The target is subunit F of the Na(+)-translocating NADH-quinone reductase from Candidatus Micrarchaeota, or possibly one domain of it: MAKVKIINDGGTLEIPDGSRLLDYTKETGMLYGCESGQCGTCICKVIKGKENLNSRSASEELILAKRSAQTNERLACQIWIKKGEVEIEY

The starting design is a minibinder of 92 residues: HHHRNYSRRERRFVLRIARRLFRKYKARGYRDPRRLFEDFMDELIREFRRDRYLLRQLRRFLRIMRRKLRKQPLSIDEVGMIVRRNMQYIVN

In silico complex, binder last:
């Protein structure tokens, strides 16, 4: 089980290893748009555990650059949690 | 939490109303997506004020979206996409 802390709400999720963040955060207050990594509206901050996430694709990096994203930011809809613990702020 | 089961017909109705209201406010020629979103949500909340579950979810969505719009500049169309997606999740 992976552990995901959502800092805004103080909530913690326990989800299967390798899970897509989107599939467990639809009802947590995280806001999604296209869900395909194209629009960039779902930017979030990875506070801890970035090593426990899937890698960014080249297309995600392009969208993040267009949004002037910080180095700790990702598109939430493109996050899979491999294992371990992650802390996210949105 | 108090879940509400929406029939397929109820889901379609809520989603149709939300879509129509967003189009109404968009057609008014707002320049500021924040102002559009606030006015749209005020009317949407009034429309569904008798549905306690939906009212609670809409108020939560309003709080979260206010925070989002402070952090990330969004176009009116991007606001609309988020509204559509989140209404779908609320009435799922």
């Amino acid at each position: 089980m992976a552990k995901v802390k959502i800092i805004n709400d103080g909530g913690t999720l326990e989800i299967p290893d390798g899970s897509r963040l989107l599939d467990y955060t639809k009802e947590t207050g995280m806001l999604y748009g296209c869900e395909s990594g194209q629009c960039g509206t779902c930017i979030c901050k990875v506070i801890k555990g970035k090593e426990n996430l899937n890698s960014r694709s080249a297309s995600e990096e392009l969208i993040l650059a267009k949004r002037s994203a910080q180095t700790n930011e990702r598109l939430a809809c493109q996050i899979w949690i491999k294992k371990g613990e992650v802390e996210i702020e949105y | 939490h108090h879940h509400r089961n929406y029939s397929r017909r109820e889901r379609r109705f809520v989603l149709r109303i939300a879509r129509r209201l967003f189009r109404k406010y968009k057609a008014r020629g707002y320049r500021d997506p924040r102002r559009l979103f606030e006015d749209f949500m005020d009317e949407l909340i009034r429309e569904f004020r008798r549905d306690r579950y939906l009212l609670r979810q809409l108020r939560r969505f309003l709080r979260i979206m206010r925070r989002k719009l402070r952090k990330q500049p969004l176009s009116i169309d991007e606001v609309g996409m988020i509204v559509r997606r989140n209404m779908q999740y609320i009435v799922n």

The site consists mainly of two target loop segments, K26 to E35 and C39 to C42, which offer exposed backbone groups and the side chains of L31 and T41. The binder meets them with helix 3, helix 4 and the connecting loop. All structures and effects on binding described here come from computation, and none has been measured. Each mutant is made from, and compared with, the current lead, initially the starting design.

## Mutant 1: I82E

Against the target, I82E is predicted to make a far worse binder. In helix 4, I82 rests against target L31 and T41. The mutant cannot be placed reliably, plausibly because a carboxylate is costly to bury beside a leucine.

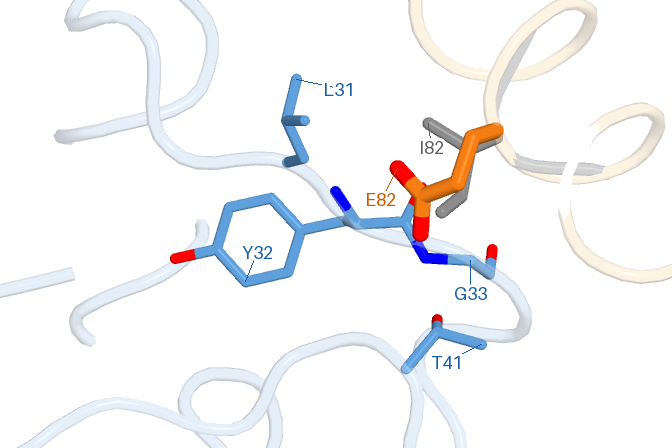
I82E, overlaid on the earlier pose, with the old side chain gray, the new one orange and target L31, Y32, G33 and T41 blue. Here and below, any dashes link polar atoms that lie close in one sampled model; the text counts only contacts that most of the models share.

## Mutant 2: F61R

The F61R variant is expected to lose affinity. This helix 3 position exchanges packing against target L31 for a hydrogen bond to the target's K26 backbone and a salt bridge with its E27. Binder R60 meanwhile loses its hold on target E27 and T28, and the new polar contacts apparently fail to compensate.

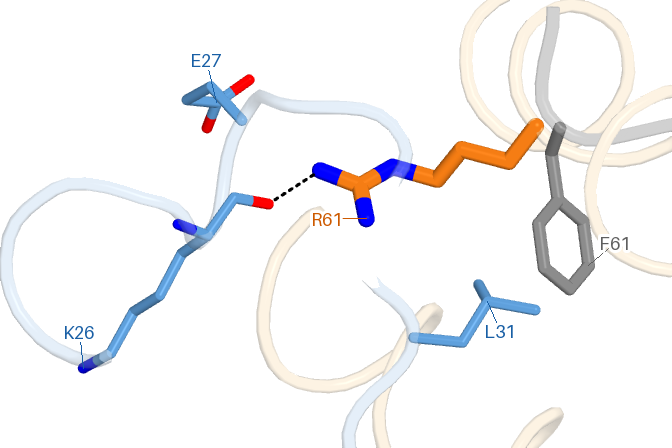
F61R with target K26, E27 and L31.

## Mutant 3: E78L/R85H

With E78L/R85H, the binder is a much weaker predicted hit than the current lead. These helix 4 residues originally form salt bridges, E78 with target R67 and R85 with target E35. Leucine and a mostly neutral histidine are poor substitutes for such charges, but no dependable pose emerges and the two effects cannot be separated.

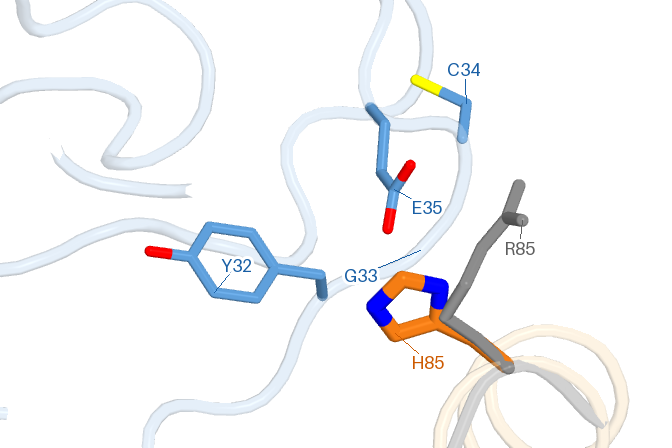
R85H, overlaid on the earlier pose, with target Y32, G33, C34 and E35.

## Mutant 4: Y89W

The Y89W form performs worse than the current lead in the model. Tryptophan preserves this helix 4 position's packing against target K26 but lacks the hydroxyl that hydrogen-bonds to target E35. Binder R85 also loses packing against target Y32 and E35, suggesting that the larger ring disturbs its neighbour.

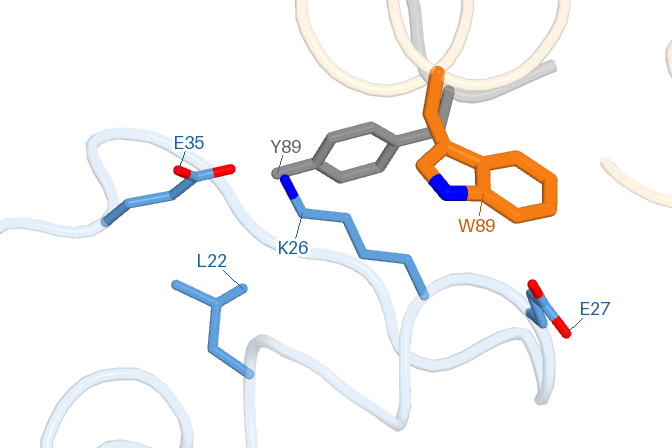
Y89W with target L22, K26, E27 and E35.

## Mutant 5: I64Y

I64Y makes for a far worse binder, as modelled. From helix 3, I64 fits against target G29, L31 and Y90. A tyrosine ring may be too large for this space, although the mutant's placement is too uncertain to show it.

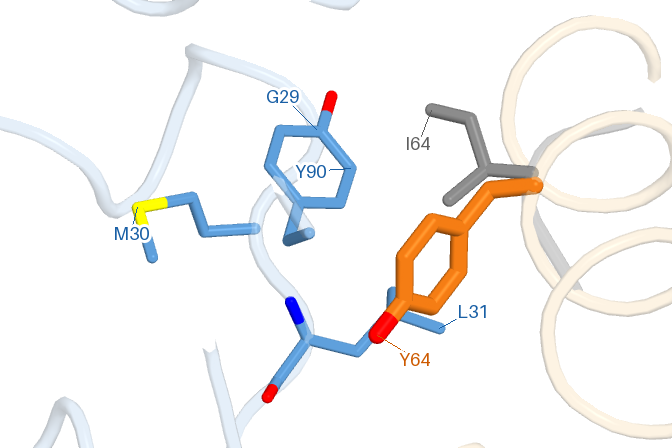
I64Y, overlaid on the earlier pose, with target G29, M30, L31 and Y90.

## Mutant 6: I64N/E78D

The I64N/E78D variant is predicted to gain affinity and becomes the current lead. N64 still lies against target G29 and L31, though not Y90, while D78 retains the contact with target T41 and the salt bridge with target R67.

Elsewhere, binder K68 gains a hydrogen bond to the backbone of target I43, binder Q72 packs against that same strand residue, and binder K71 pairs with target E89. Shorter side chains may let the binder settle closer, but neither mutation can be credited alone.

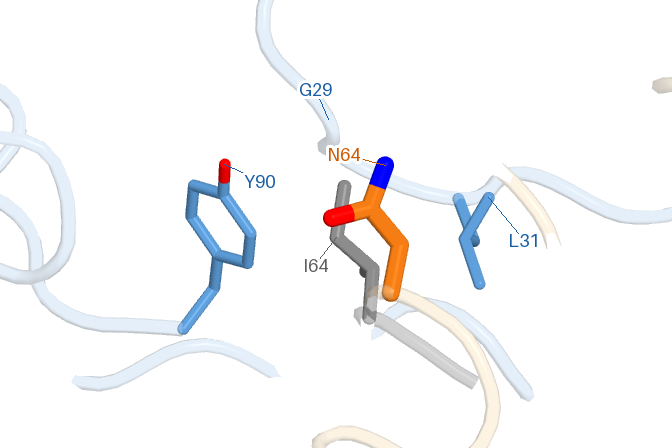
I64N with target G29, L31 and Y90.

## Mutant 7: Q72D

The binder with Q72D is computed to be a much weaker hit. In the connecting loop, Q72 hydrogen-bonds to the backbone of target G40 and lies against target T41 and I43. Aspartate, which is shorter and has no side-chain donor, trades these for a salt bridge with target R67. The links from binder K68 to target I43 and binder K71 to target E89 also disappear, probably adding to the cost.

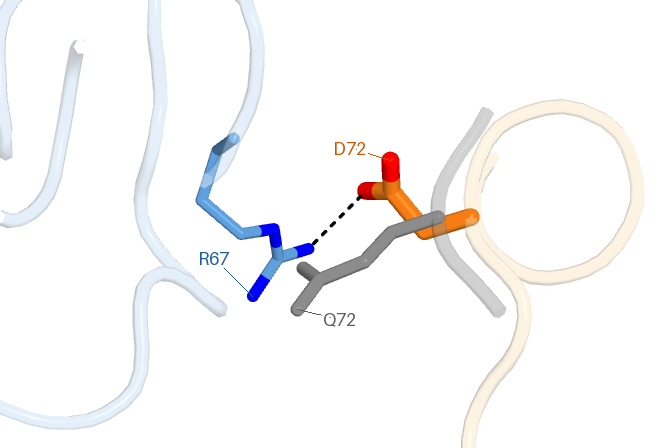
Q72D with target R67, the old binder overlaid on the new pose.

## Mutant 8: R60V

The R60V form is predicted to perform on a par with the current lead and is not carried forward. Valine gives up the hydrogen bond from helix 3 to the backbone of target E27 and makes no lasting contact, so that bond appears to contribute little.

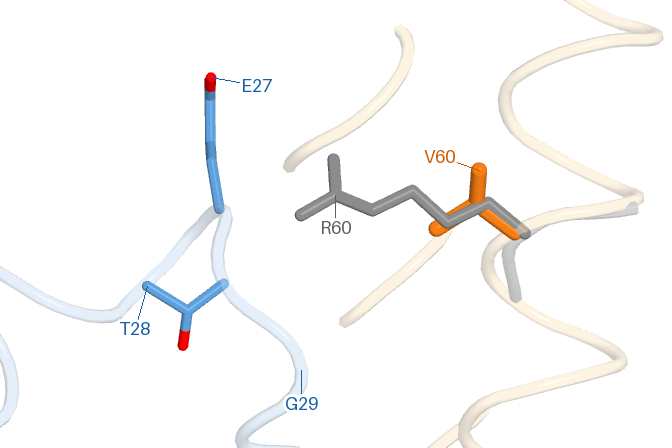
R60V with target E27, T28 and G29.

## Mutant 9: F61A

F61A is expected to make a far worse binder. Alanine no longer reaches target L31, and binder K68 and Q72 lose their contacts with target I43. Together with F61R, this suggests that hydrophobic bulk here helps seat the wider interface.

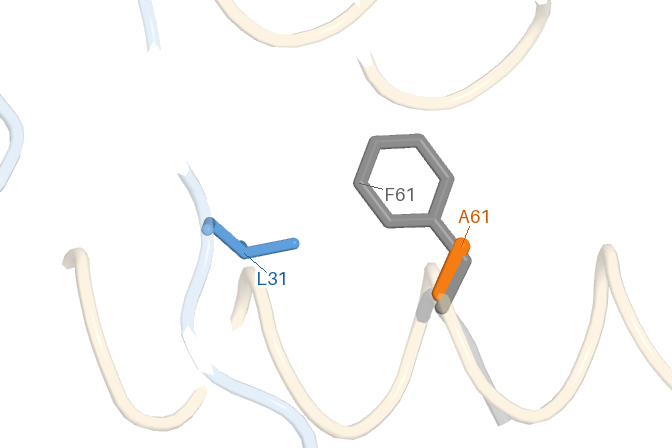
F61A with target L31.

## Mutant 10: L74Q/Y89N

The L74Q/Y89N variant suffers a large loss of predicted affinity. Loop residue L74 packs against target T41, which glutamine only grazes. N89 remains against target K26 but lacks the hydrogen bond to target E35, and binder Q72 loses its bond to target G40. Either mutation, or both, could be responsible.

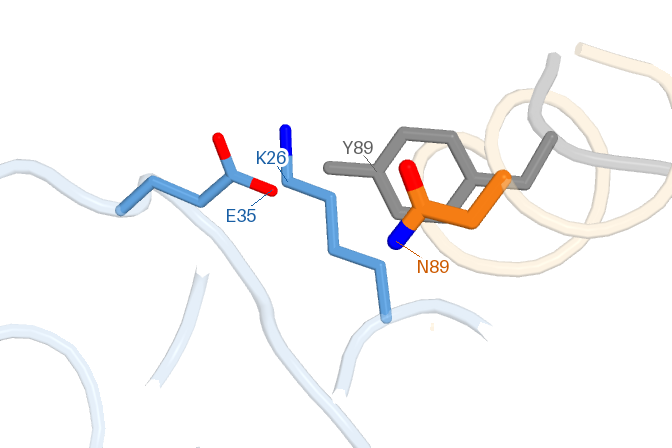
Y89N with target K26 and E35.

## Mutant 11: I82V

With I82V, the modelled binder is a comparable hit to the current lead, which keeps I82. Valine maintains the packing against target L31 and T41. Given the result for I82E, nonpolar character seems to matter more here than exact size.

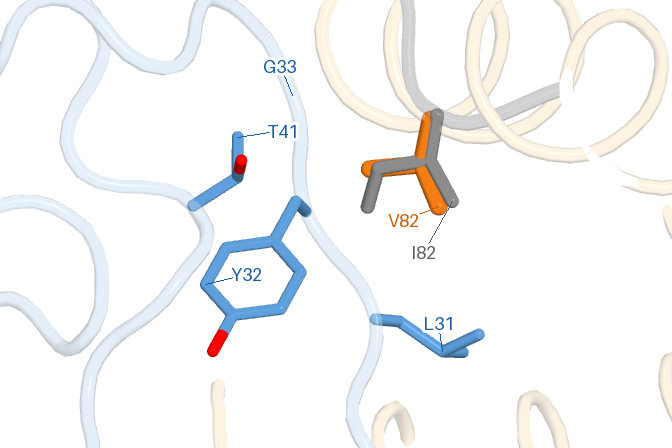
I82V with target L31, Y32, G33 and T41.

## Mutant 12: F61M/K68Q

The F61M/K68Q form is computed to perform far worse than the current lead. It replaces both the ring against target L31 and the helix 3 lysine that hydrogen-bonds to the backbone of target T41 and I43. The resulting pose is unreliable, and the share due to each mutation is unknown.

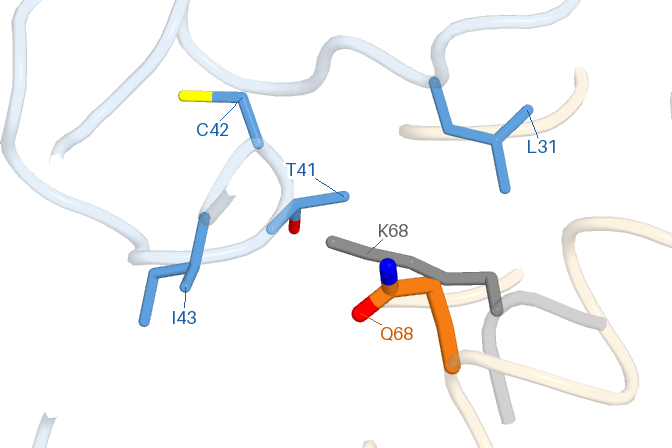
K68Q with target L31, T41, C42 and I43.

## Mutant 13: L74Y

Against the target, L74Y makes for a worse predicted binder. Tyrosine only brushes target G40 and T41, and binder K71 loses its bonds to target E89 and Y90, while binder R60 gains contacts with target T28 and G29. The ring may fit less snugly than leucine and shift the binder.

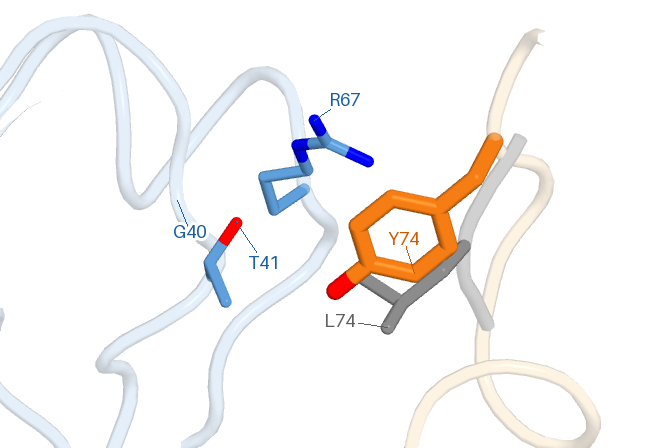
L74Y with target G40, T41 and R67.

## Mutant 14: K68W

The K68W variant is expected to lose much of its affinity. Lysine's slender chain brings an amine to the backbone of target T41 and I43, an arrangement that a rigid indole is unlikely to reproduce. No trustworthy bound pose is obtained.

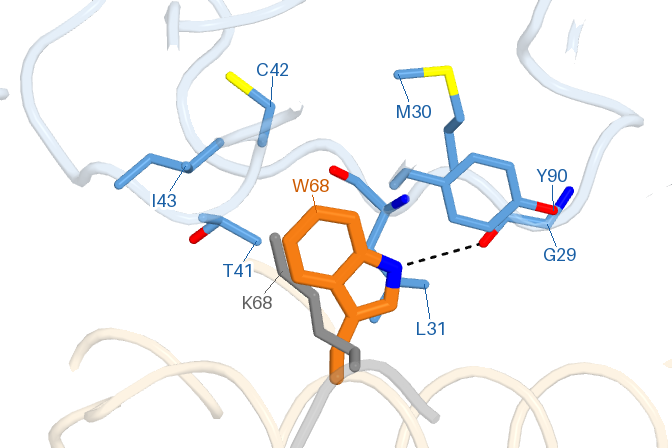
K68W with target residues including L31, T41, I43 and Y90.

## Mutant 15: N86K

The binder with N86K is a stronger predicted hit and becomes the current lead. In helix 4, N86 makes only glancing contact with target L31 and Y32. Lysine packs against target L31 and hydrogen-bonds to the backbone of target K26. Its longer reach probably explains the gain, which comes even though binder N64 loses contact with target L31.

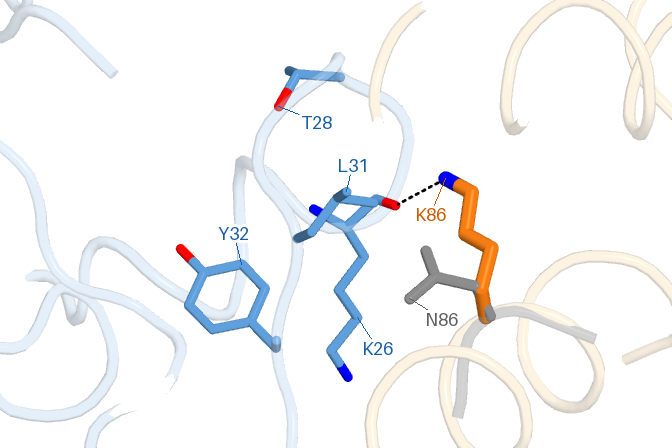
N86K with target K26, T28, L31 and Y32.

## Mutant 16: R85N

The R85N form performs better in the model and replaces the current lead. Asparagine keeps the packing against target Y32 and the hydrogen bond to the backbone of target G33, and now also packs against that glycine. A hydrogen bond replaces the salt bridge with target E35, while binder Y89 exchanges its own bond to that glutamate for packing against target E27. A compact amide may suit this loop better than a long, flexible arginine.

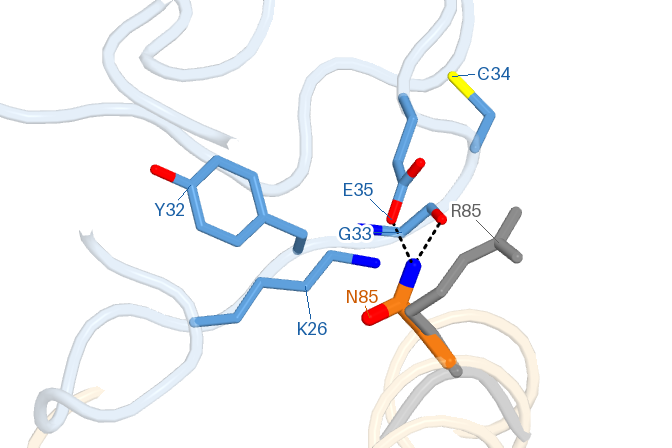
R85N with target K26, Y32, G33, C34 and E35.

## The final design and the target's preferences

The best design overall carries I64N/E78D/R85N/N86K and is predicted to bind far better than the start, with a confidently modelled interface.

Its sequence is: HHHRNYSRRERRFVLRIARRLFRKYKARGYRDPRRLFEDFMDELIREFRRDRYLLRQLRRFLRNMRRKLRKQPLSIDDVGMIVRNKMQYIVN

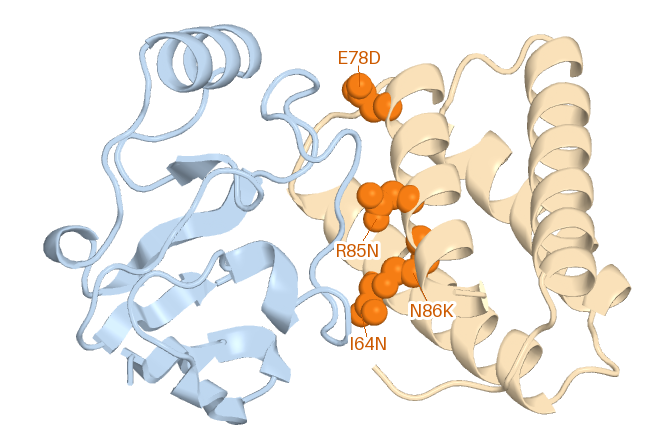
The final complex, with the target pale blue, the binder pale orange and the side chains that differ from the start as orange spheres.

The predictions favor a hydrophobic centre over target L31 and T41. On the binder, this means phenylalanine at 61, leucine at 74 and isoleucine or valine at 82. Binder M65 and M81 also pack against the target but are untested.

Around that centre, they favor hydrogen-bond donors that reach the target's backbone: binder K68 to target T41 and I43, Q72 to target G40, N85 to target G33, and K86 to target K26. The binder's short N64 and acidic D78, the latter facing target R67, are supported only as a pair, and its R60 appears dispensable.

The modelled results argue against charge at binder positions 61, 72 and 82, alanine at 61, large aromatic rings at 64, 68 and 74, and tryptophan at 89. They also discourage trading existing packing for a new salt bridge, since both F61R and Q72D make that exchange and lose predicted affinity.